Interviewer: The target is the C-terminal domain of the circadian clock protein KaiA: DTAFFFRRMSPADKRKLLDELRSIYRTIVLEYFNTDAKVNERIDEFVSKAFFADISVSQVLEIHVELMDTFSKQLKLEGRSEDILLDYRLTLIDVIAHLCEMYRRSIPR

The starting minibinder is: PSAAERAEKREGITWREELEAIYAVFKLVENAEFEEAEELAEKAWDEGKLDDQEAELPEEVAEVYELAYEAEEEAAQ

This is the structural model for those sequences.
Amino acid sequence: DTAFFFRRMSPADKRKLLDELRSIYRTIVLEYFNTDAKVNERIDEFVSKAFFADISVSQVLEIHVELMDTFSKQLKLEGRSEDILLDYRLTLIDVIAHLCEMYRRSIPR
Amino acid sequence: PSAAERAEKREGITWREELEAIYAVFKLVENAEFEEAEELAEKAWDEGKLDDQEAELPEEVAEVYELAYEAEEEAAQ
């Protein structure tokens, strides 16, 4: 049944799920280029939650843009270049690829 | 465009321009407008807005969505 799918959730449940996803995604972005971090576990957590709730790729993009907007405002206040935000595209692509693989594996054989 | 031409265009791309291009392509994919998504991704790649992985990933997602869409139609028959 699809009762737990994001599209069919109450507004309150949608907000709660998105807040959870936003929190995990922020951690992924902040840890992605840290050689000591275990970011793959965070990516798996994010992708699993997103997949089982049927979160779309465009929703993932919206989460990413929202975070980049937040970082952009901080960088501007500090007078720093925003070029570093381009590098986070690598994180986005990796997360989307993992989500896509979840979908691919779910298609009946 | 040549690799040098693309590299020069890519130097001028902001993070917002890149994400806007990615978002536009994936919206087309989600609306099952797969041919339009491919064309937009190629154009954005030519303009330096997307790198190779960013241009290829929407195609991979579109292929999966097409398979899921076809499976759903078969089950409905």

Designer: All structures and outcomes here are computed predictions, with no experimental confirmation.

Interviewer: Should I expect p.Arg16His to boost binding?

Designer: No, expect a decline. Arg16, in the binder's second helix, forms a salt bridge with the target's Asp69, whereas histidine finds no steady partner. Some packing elsewhere also disappears, so the bridge may not be the cause. The starting design remains the current lead.

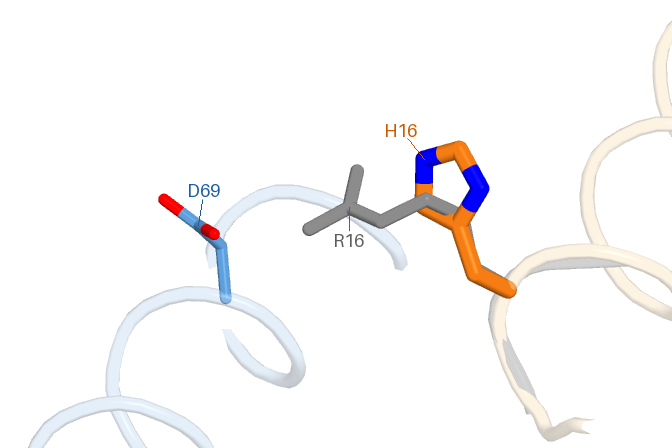
The p.Arg16His replacement beside target Asp69, with the old side chain gray, the new one orange and the target blue. Here and below, any dashes link polar atoms that lie close in one sampled model; some don't hold up in repeat predictions, and the text doesn't count them.

Interviewer: How would p.Leu19Tyr change engagement with the target?

Designer: It weakens predicted engagement. In the second helix, Leu19 rests against KaiA's His64, Val65 and Met68. Tyrosine keeps these and adds hydrogen bonds, but the binder's Trp15, Glu54 and Val64 lose contacts. The larger ring may disturb the surrounding fit, and leucine stays.

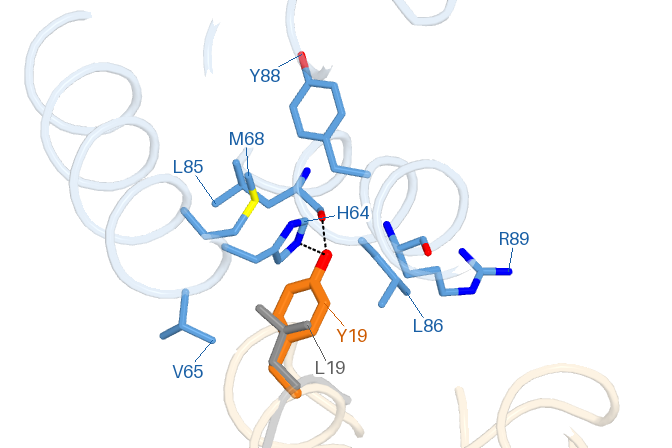
The p.Leu19Tyr replacement among target His64, Val65, Met68, Leu85 and Arg89.

Interviewer: With p.Glu18Gln and p.Glu60Phe, would the complex be more or less stable?

Designer: About equally stable, as modelled, so neither is kept. Neutral glutamine in the second helix gives up the salt bridge to target Arg89. In the fourth helix, phenylalanine settles against target Cys100, which glutamate only grazes. A loss and a gain may cancel.

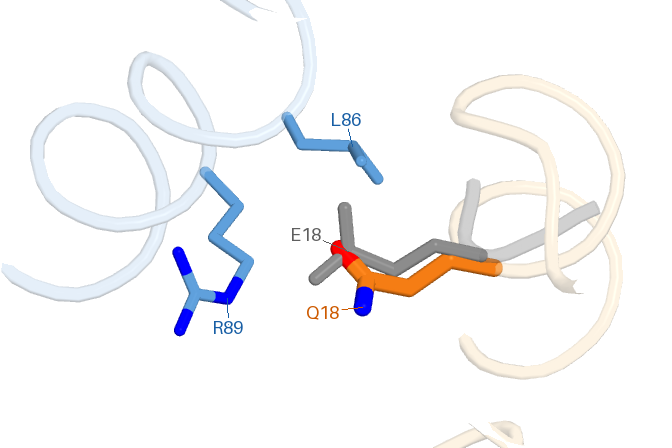
The p.Glu18Gln replacement near target Leu86 and Arg89.

Interviewer: Do p.Lys49Tyr and p.Val64Leu improve binding?

Designer: No, predicted binding is far worse, and both are dropped. Loop position 49 makes no lasting target contact either way. In the fourth helix, Val64 meets KaiA's Cys100, Tyr103 and Arg104, while leucine loses Tyr103. The longer side chain may fit poorly, but neither replacement is tested alone.

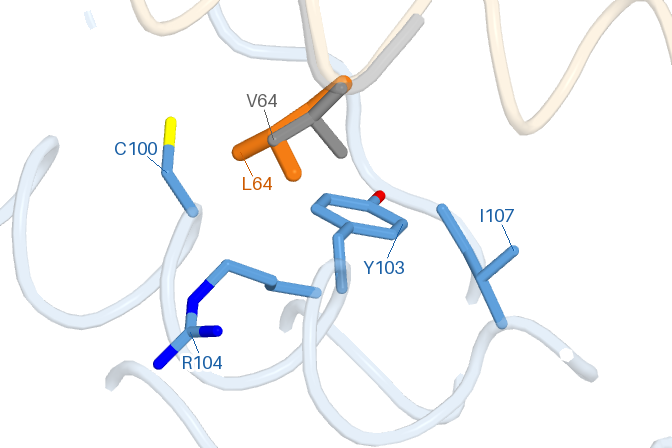
The p.Val64Leu replacement with target Cys100, Tyr103, Arg104 and Ile107.

Interviewer: Does the variant with p.Arg10Thr and p.Tyr23Leu show enhanced affinity over the current lead?

Designer: No, computed affinity is diminished, so the lead stands. Threonine in the first helix swaps a like-charge encounter with target Arg89 for a hydrogen bond, though binder Glu18 loses its bridge there. Leucine in the second helix keeps target Leu61 but cannot reproduce tyrosine's hydrogen bond to Glu62. Those polar losses may outweigh the gains.

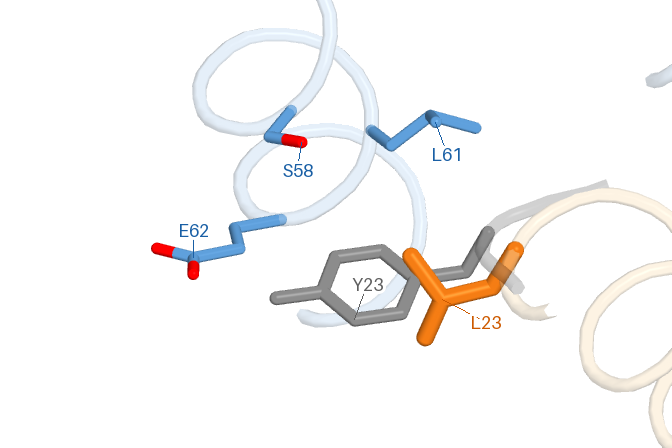
The p.Tyr23Leu replacement facing target Ser58, Leu61 and Glu62.

Interviewer: Do p.Glu18Val and p.Glu30Leu hurt binding?

Designer: Yes, severely in the prediction, and both are discarded. The binder can no longer be placed reliably. Hydrophobic side chains cannot supply Glu18's bridge to target Arg89, or the hydrogen bonds from Glu30, further along the second helix, to target Val57 and Ser58. Either loss could matter.

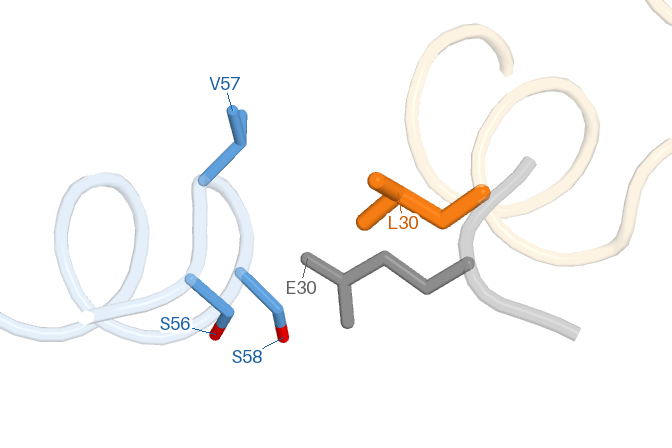
The p.Glu30Leu replacement by target Ser56, Val57 and Ser58.

Interviewer: Should I expect a boost from p.Arg16Lys?

Designer: No, expect essentially no change, and arginine stays. Lysine retains the positive charge but not the bridge to target Asp69. Either that bridge is dispensable, or new packing by the binder's Gln53 and Glu60 compensates.

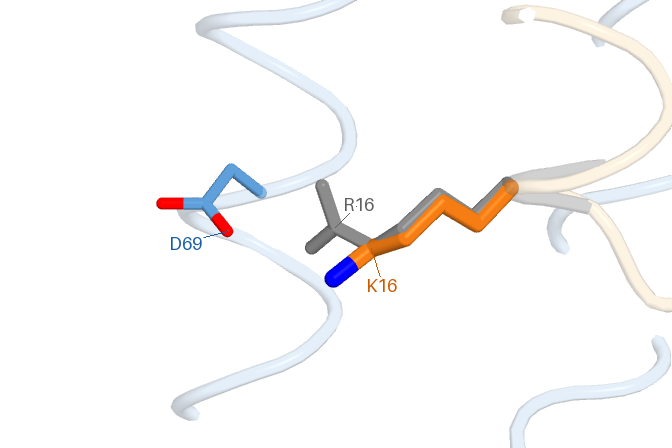
The p.Arg16Lys replacement near target Asp69.

Interviewer: How would p.Arg16Asn change engagement?

Designer: It greatly weakens predicted engagement and is rejected. No trustworthy bound arrangement emerges. Since lysine also loses the bridge to target Asp69, another cause seems likely, perhaps asparagine's poor suitability for helices.

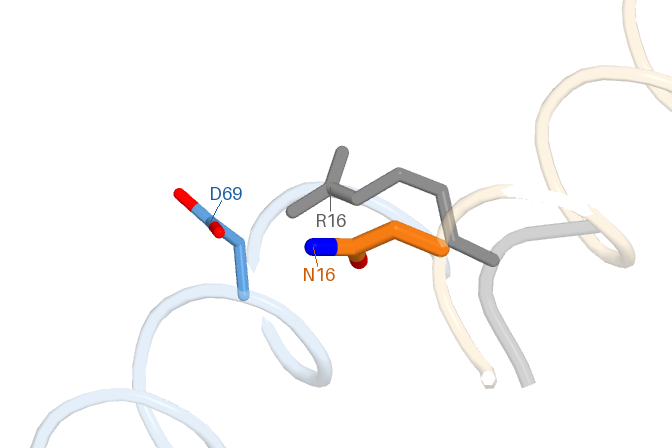
The p.Arg16Asn replacement with target Asp69.

Interviewer: If p.Tyr23Arg went in, would the complex be more or less stable?

Designer: More stable, by prediction, and this becomes the current lead. Arginine still lies against target Leu61, reaches Val65 and turns the hydrogen bond with Glu62 into a salt bridge. Its long stem and charged tip plausibly suit a hydrophobic patch with an acidic edge.

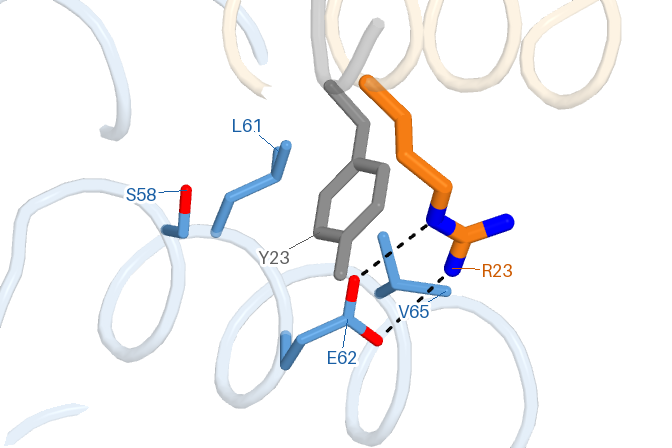
The p.Tyr23Arg replacement among target Ser58, Leu61, Glu62 and Val65.

Interviewer: Do p.Ile22Met and p.Leu57Val improve binding?

Designer: No, the pair is computed as roughly neutral and is set aside. Methionine in the second helix only brushes target Leu61, where isoleucine sits snugly. Valine in the fourth helix preserves leucine's hydrophobic contacts with target Ile93 and Ile96.

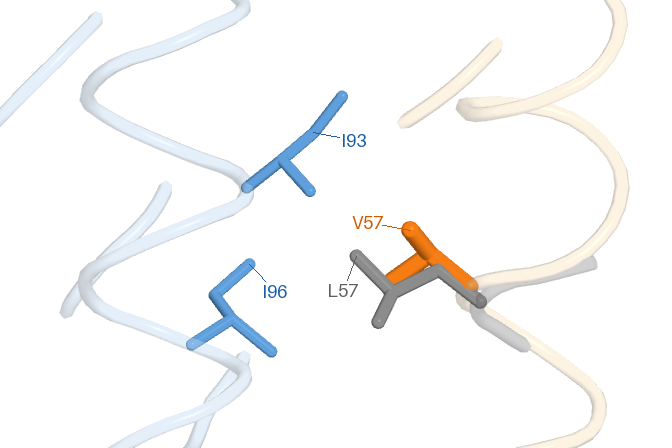
The p.Leu57Val replacement beside target Ile93 and Ile96.

Interviewer: Does combining p.Glu18Tyr and p.Asp51Gln enhance affinity over the current lead?

Designer: No, predicted affinity is sharply diminished, and neither is kept. The binder's Glu18 and loop residue Asp51 both form salt bridges with target Arg89. Removing both charges may undo that anchor, though the new placement is too uncertain to interpret.

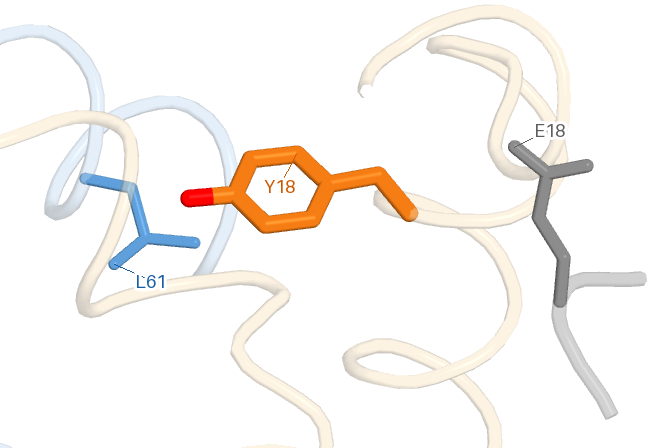
The p.Glu18Tyr replacement near target Leu61, with the old binder laid onto the new pose.

Interviewer: Do p.Arg23Tyr and p.Ala68Arg hurt binding?

Designer: No, they help predicted binding slightly and give a new current lead. Tyr23 returns to hydrogen bonding with target Glu62. In the fourth helix, Ala68 hardly reaches target Ile107, whereas arginine bridges to KaiA's Asp54 and both leans on and hydrogen bonds to Tyr103. Arg68 is now the only difference from the start, which suggests it supplies the benefit.

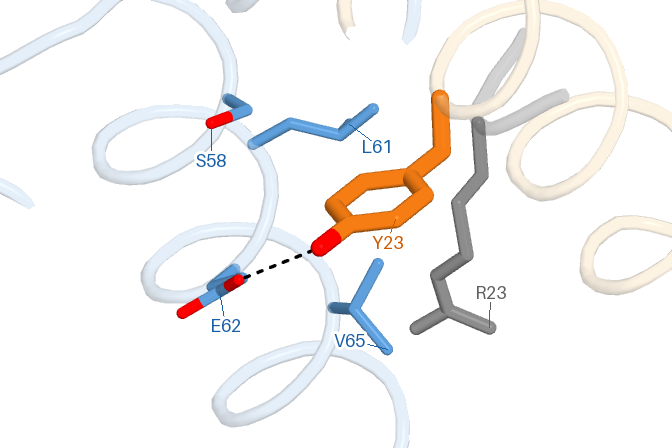
The p.Arg23Tyr replacement with target Ser58, Leu61, Glu62 and Val65.

Interviewer: Should I expect p.Ile22Tyr to boost binding?

Designer: No, expect about the same, so it is not adopted. Isoleucine nestles against target Leu61, while tyrosine merely skims Leu61 and Ile93. The extra bulk apparently finds little to grip.

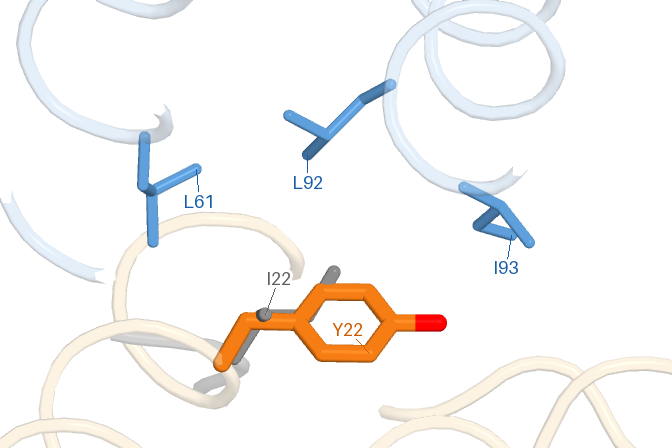
The p.Ile22Tyr replacement near target Leu61, Leu92 and Ile93.

Interviewer: How would p.Glu18Arg with p.Glu60Phe change engagement?

Designer: They strengthen modelled engagement, and both join the current lead. Arg18 rests on target Leu86, although it trades the bridge to Arg89 for a nearby like charge. Phe60 extends glutamate's contact with target Cys100 to Ala97, a nonpolar surface that should suit a ring. This step alone cannot divide the credit.

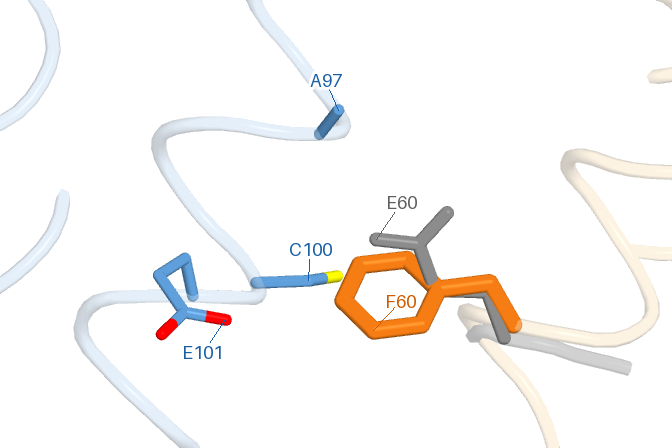
The p.Glu60Phe replacement by target Ala97, Cys100 and Glu101.

Interviewer: With p.Phe60Glu alone, would the complex be more or less stable?

Designer: Far less stable, as computed, so phenylalanine stays. Glutamate loses target Ala97 and scarcely meets Cys100 or Arg104. This isolates Phe60 as important alongside binder Arg18, probably through hydrophobic packing. Its earlier neutral pairing with Gln18 cautions that it guarantees no net gain.

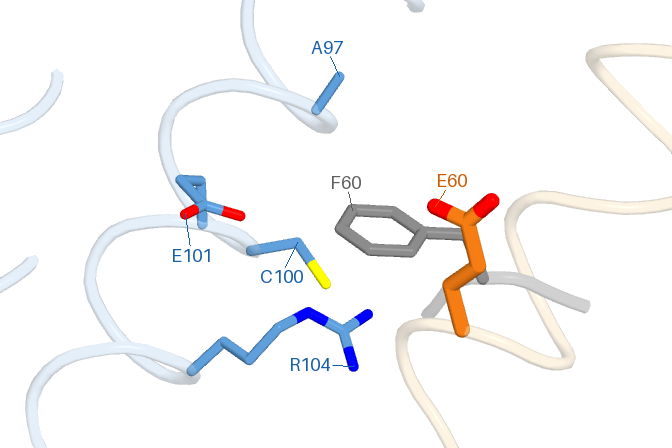
The p.Phe60Glu replacement among target Ala97, Cys100, Glu101 and Arg104.

Interviewer: Does p.Arg16Ile improve binding?

Designer: No, it is predicted to be roughly neutral, and arginine remains. Isoleucine forfeits the bridge to target Asp69 and lightly touches Val65, while binder Glu74 gains a bridge to target Arg109. Again, the Asp69 pairing looks dispensable.

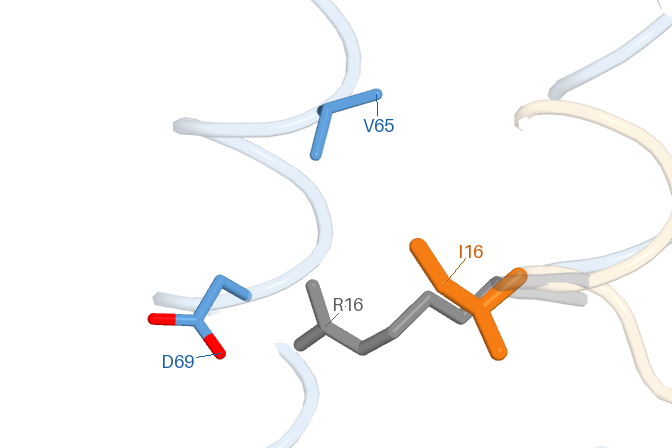
The p.Arg16Ile replacement beside target Val65 and Asp69.

Interviewer: Does the p.Glu30His variant show enhanced affinity over the current lead?

Designer: No, expected affinity is greatly diminished, and glutamate stays. Glu30 accepts hydrogen bonds from the backbone of target Val57 and Ser58 and also bonds to the Ser58 side chain. With histidine, no dependable complex is predicted, presumably because its ring cannot match the carboxylate's geometry and charge.

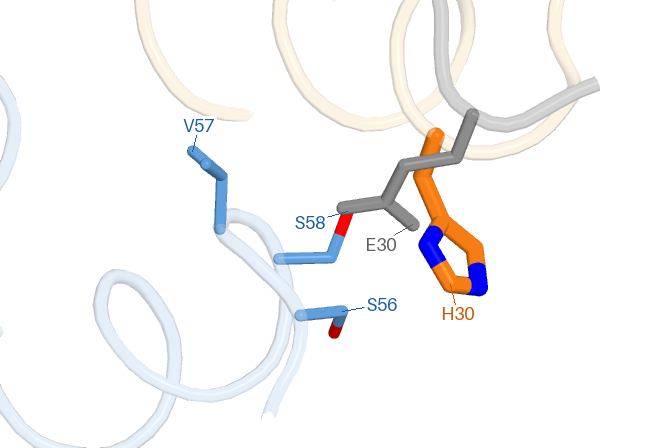
The p.Glu30His replacement with target Ser56, Val57 and Ser58.

Interviewer: Does p.Ile22Met on its own hurt binding?

Designer: No, it helps predicted binding and is kept. Both side chains lie against target Leu61, so the contacts do not explain the gain. The earlier neutral step with methionine includes p.Leu57Val and starts from a different lead.

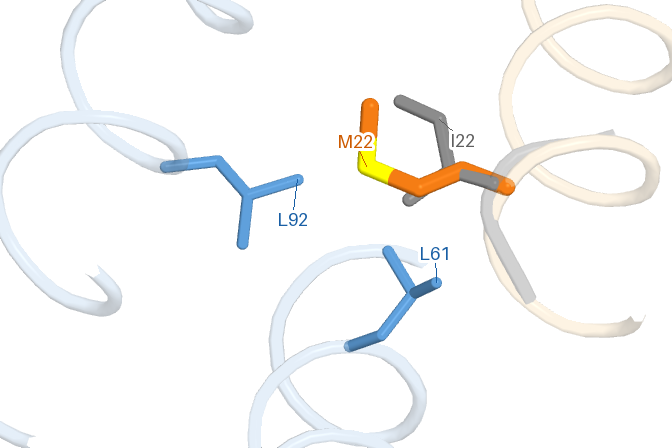
The p.Ile22Met replacement near target Leu61 and Leu92.

Interviewer: Which design is best overall?

Designer: The one carrying p.Glu18Arg, p.Ile22Met, p.Glu60Phe and p.Ala68Arg, which has a confidently modelled interface and far better predicted binding than the start: PSAAERAEKREGITWRERLEAMYAVFKLVENAEFEEAEELAEKAWDEGKLDDQEAELPEFVAEVYELRYEAEEEAAQ

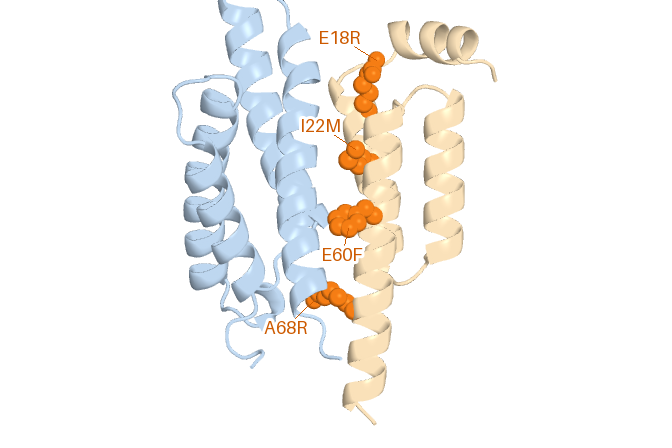
The whole final complex, with the target pale blue, the binder pale orange and side chains differing from the start as orange spheres.

Interviewer: What does this target want from a binder?

Designer: The predictions favor two helices presenting a hydrophobic face with polar anchors. On the binder's second helix, Trp15, Leu19, Met22 and Phe26 cover KaiA's surface around Leu61, Val65 and Met68. On the fourth, Leu57, aromatic Phe60 and compact Val64 follow the target from Ile93 to Arg104.

For anchors, they favor binder Glu30 at the backbone of target Val57 and Ser58, acidic Asp51 and Glu54 beside target Arg89, tyrosine or arginine at position 23 facing target Glu62, and Arg68 reaching target Asp54 and Tyr103. Binder position 16 tolerates arginine, lysine or isoleucine.

In the binder, they disfavor histidine or asparagine at 16, tyrosine at 19, replacing Glu30, and glutamate at 60 alongside Arg18. With less certainty, because the evidence comes from paired replacements, they also discourage leucine at 23 or 64 and removing the acids at 18 and 51 together.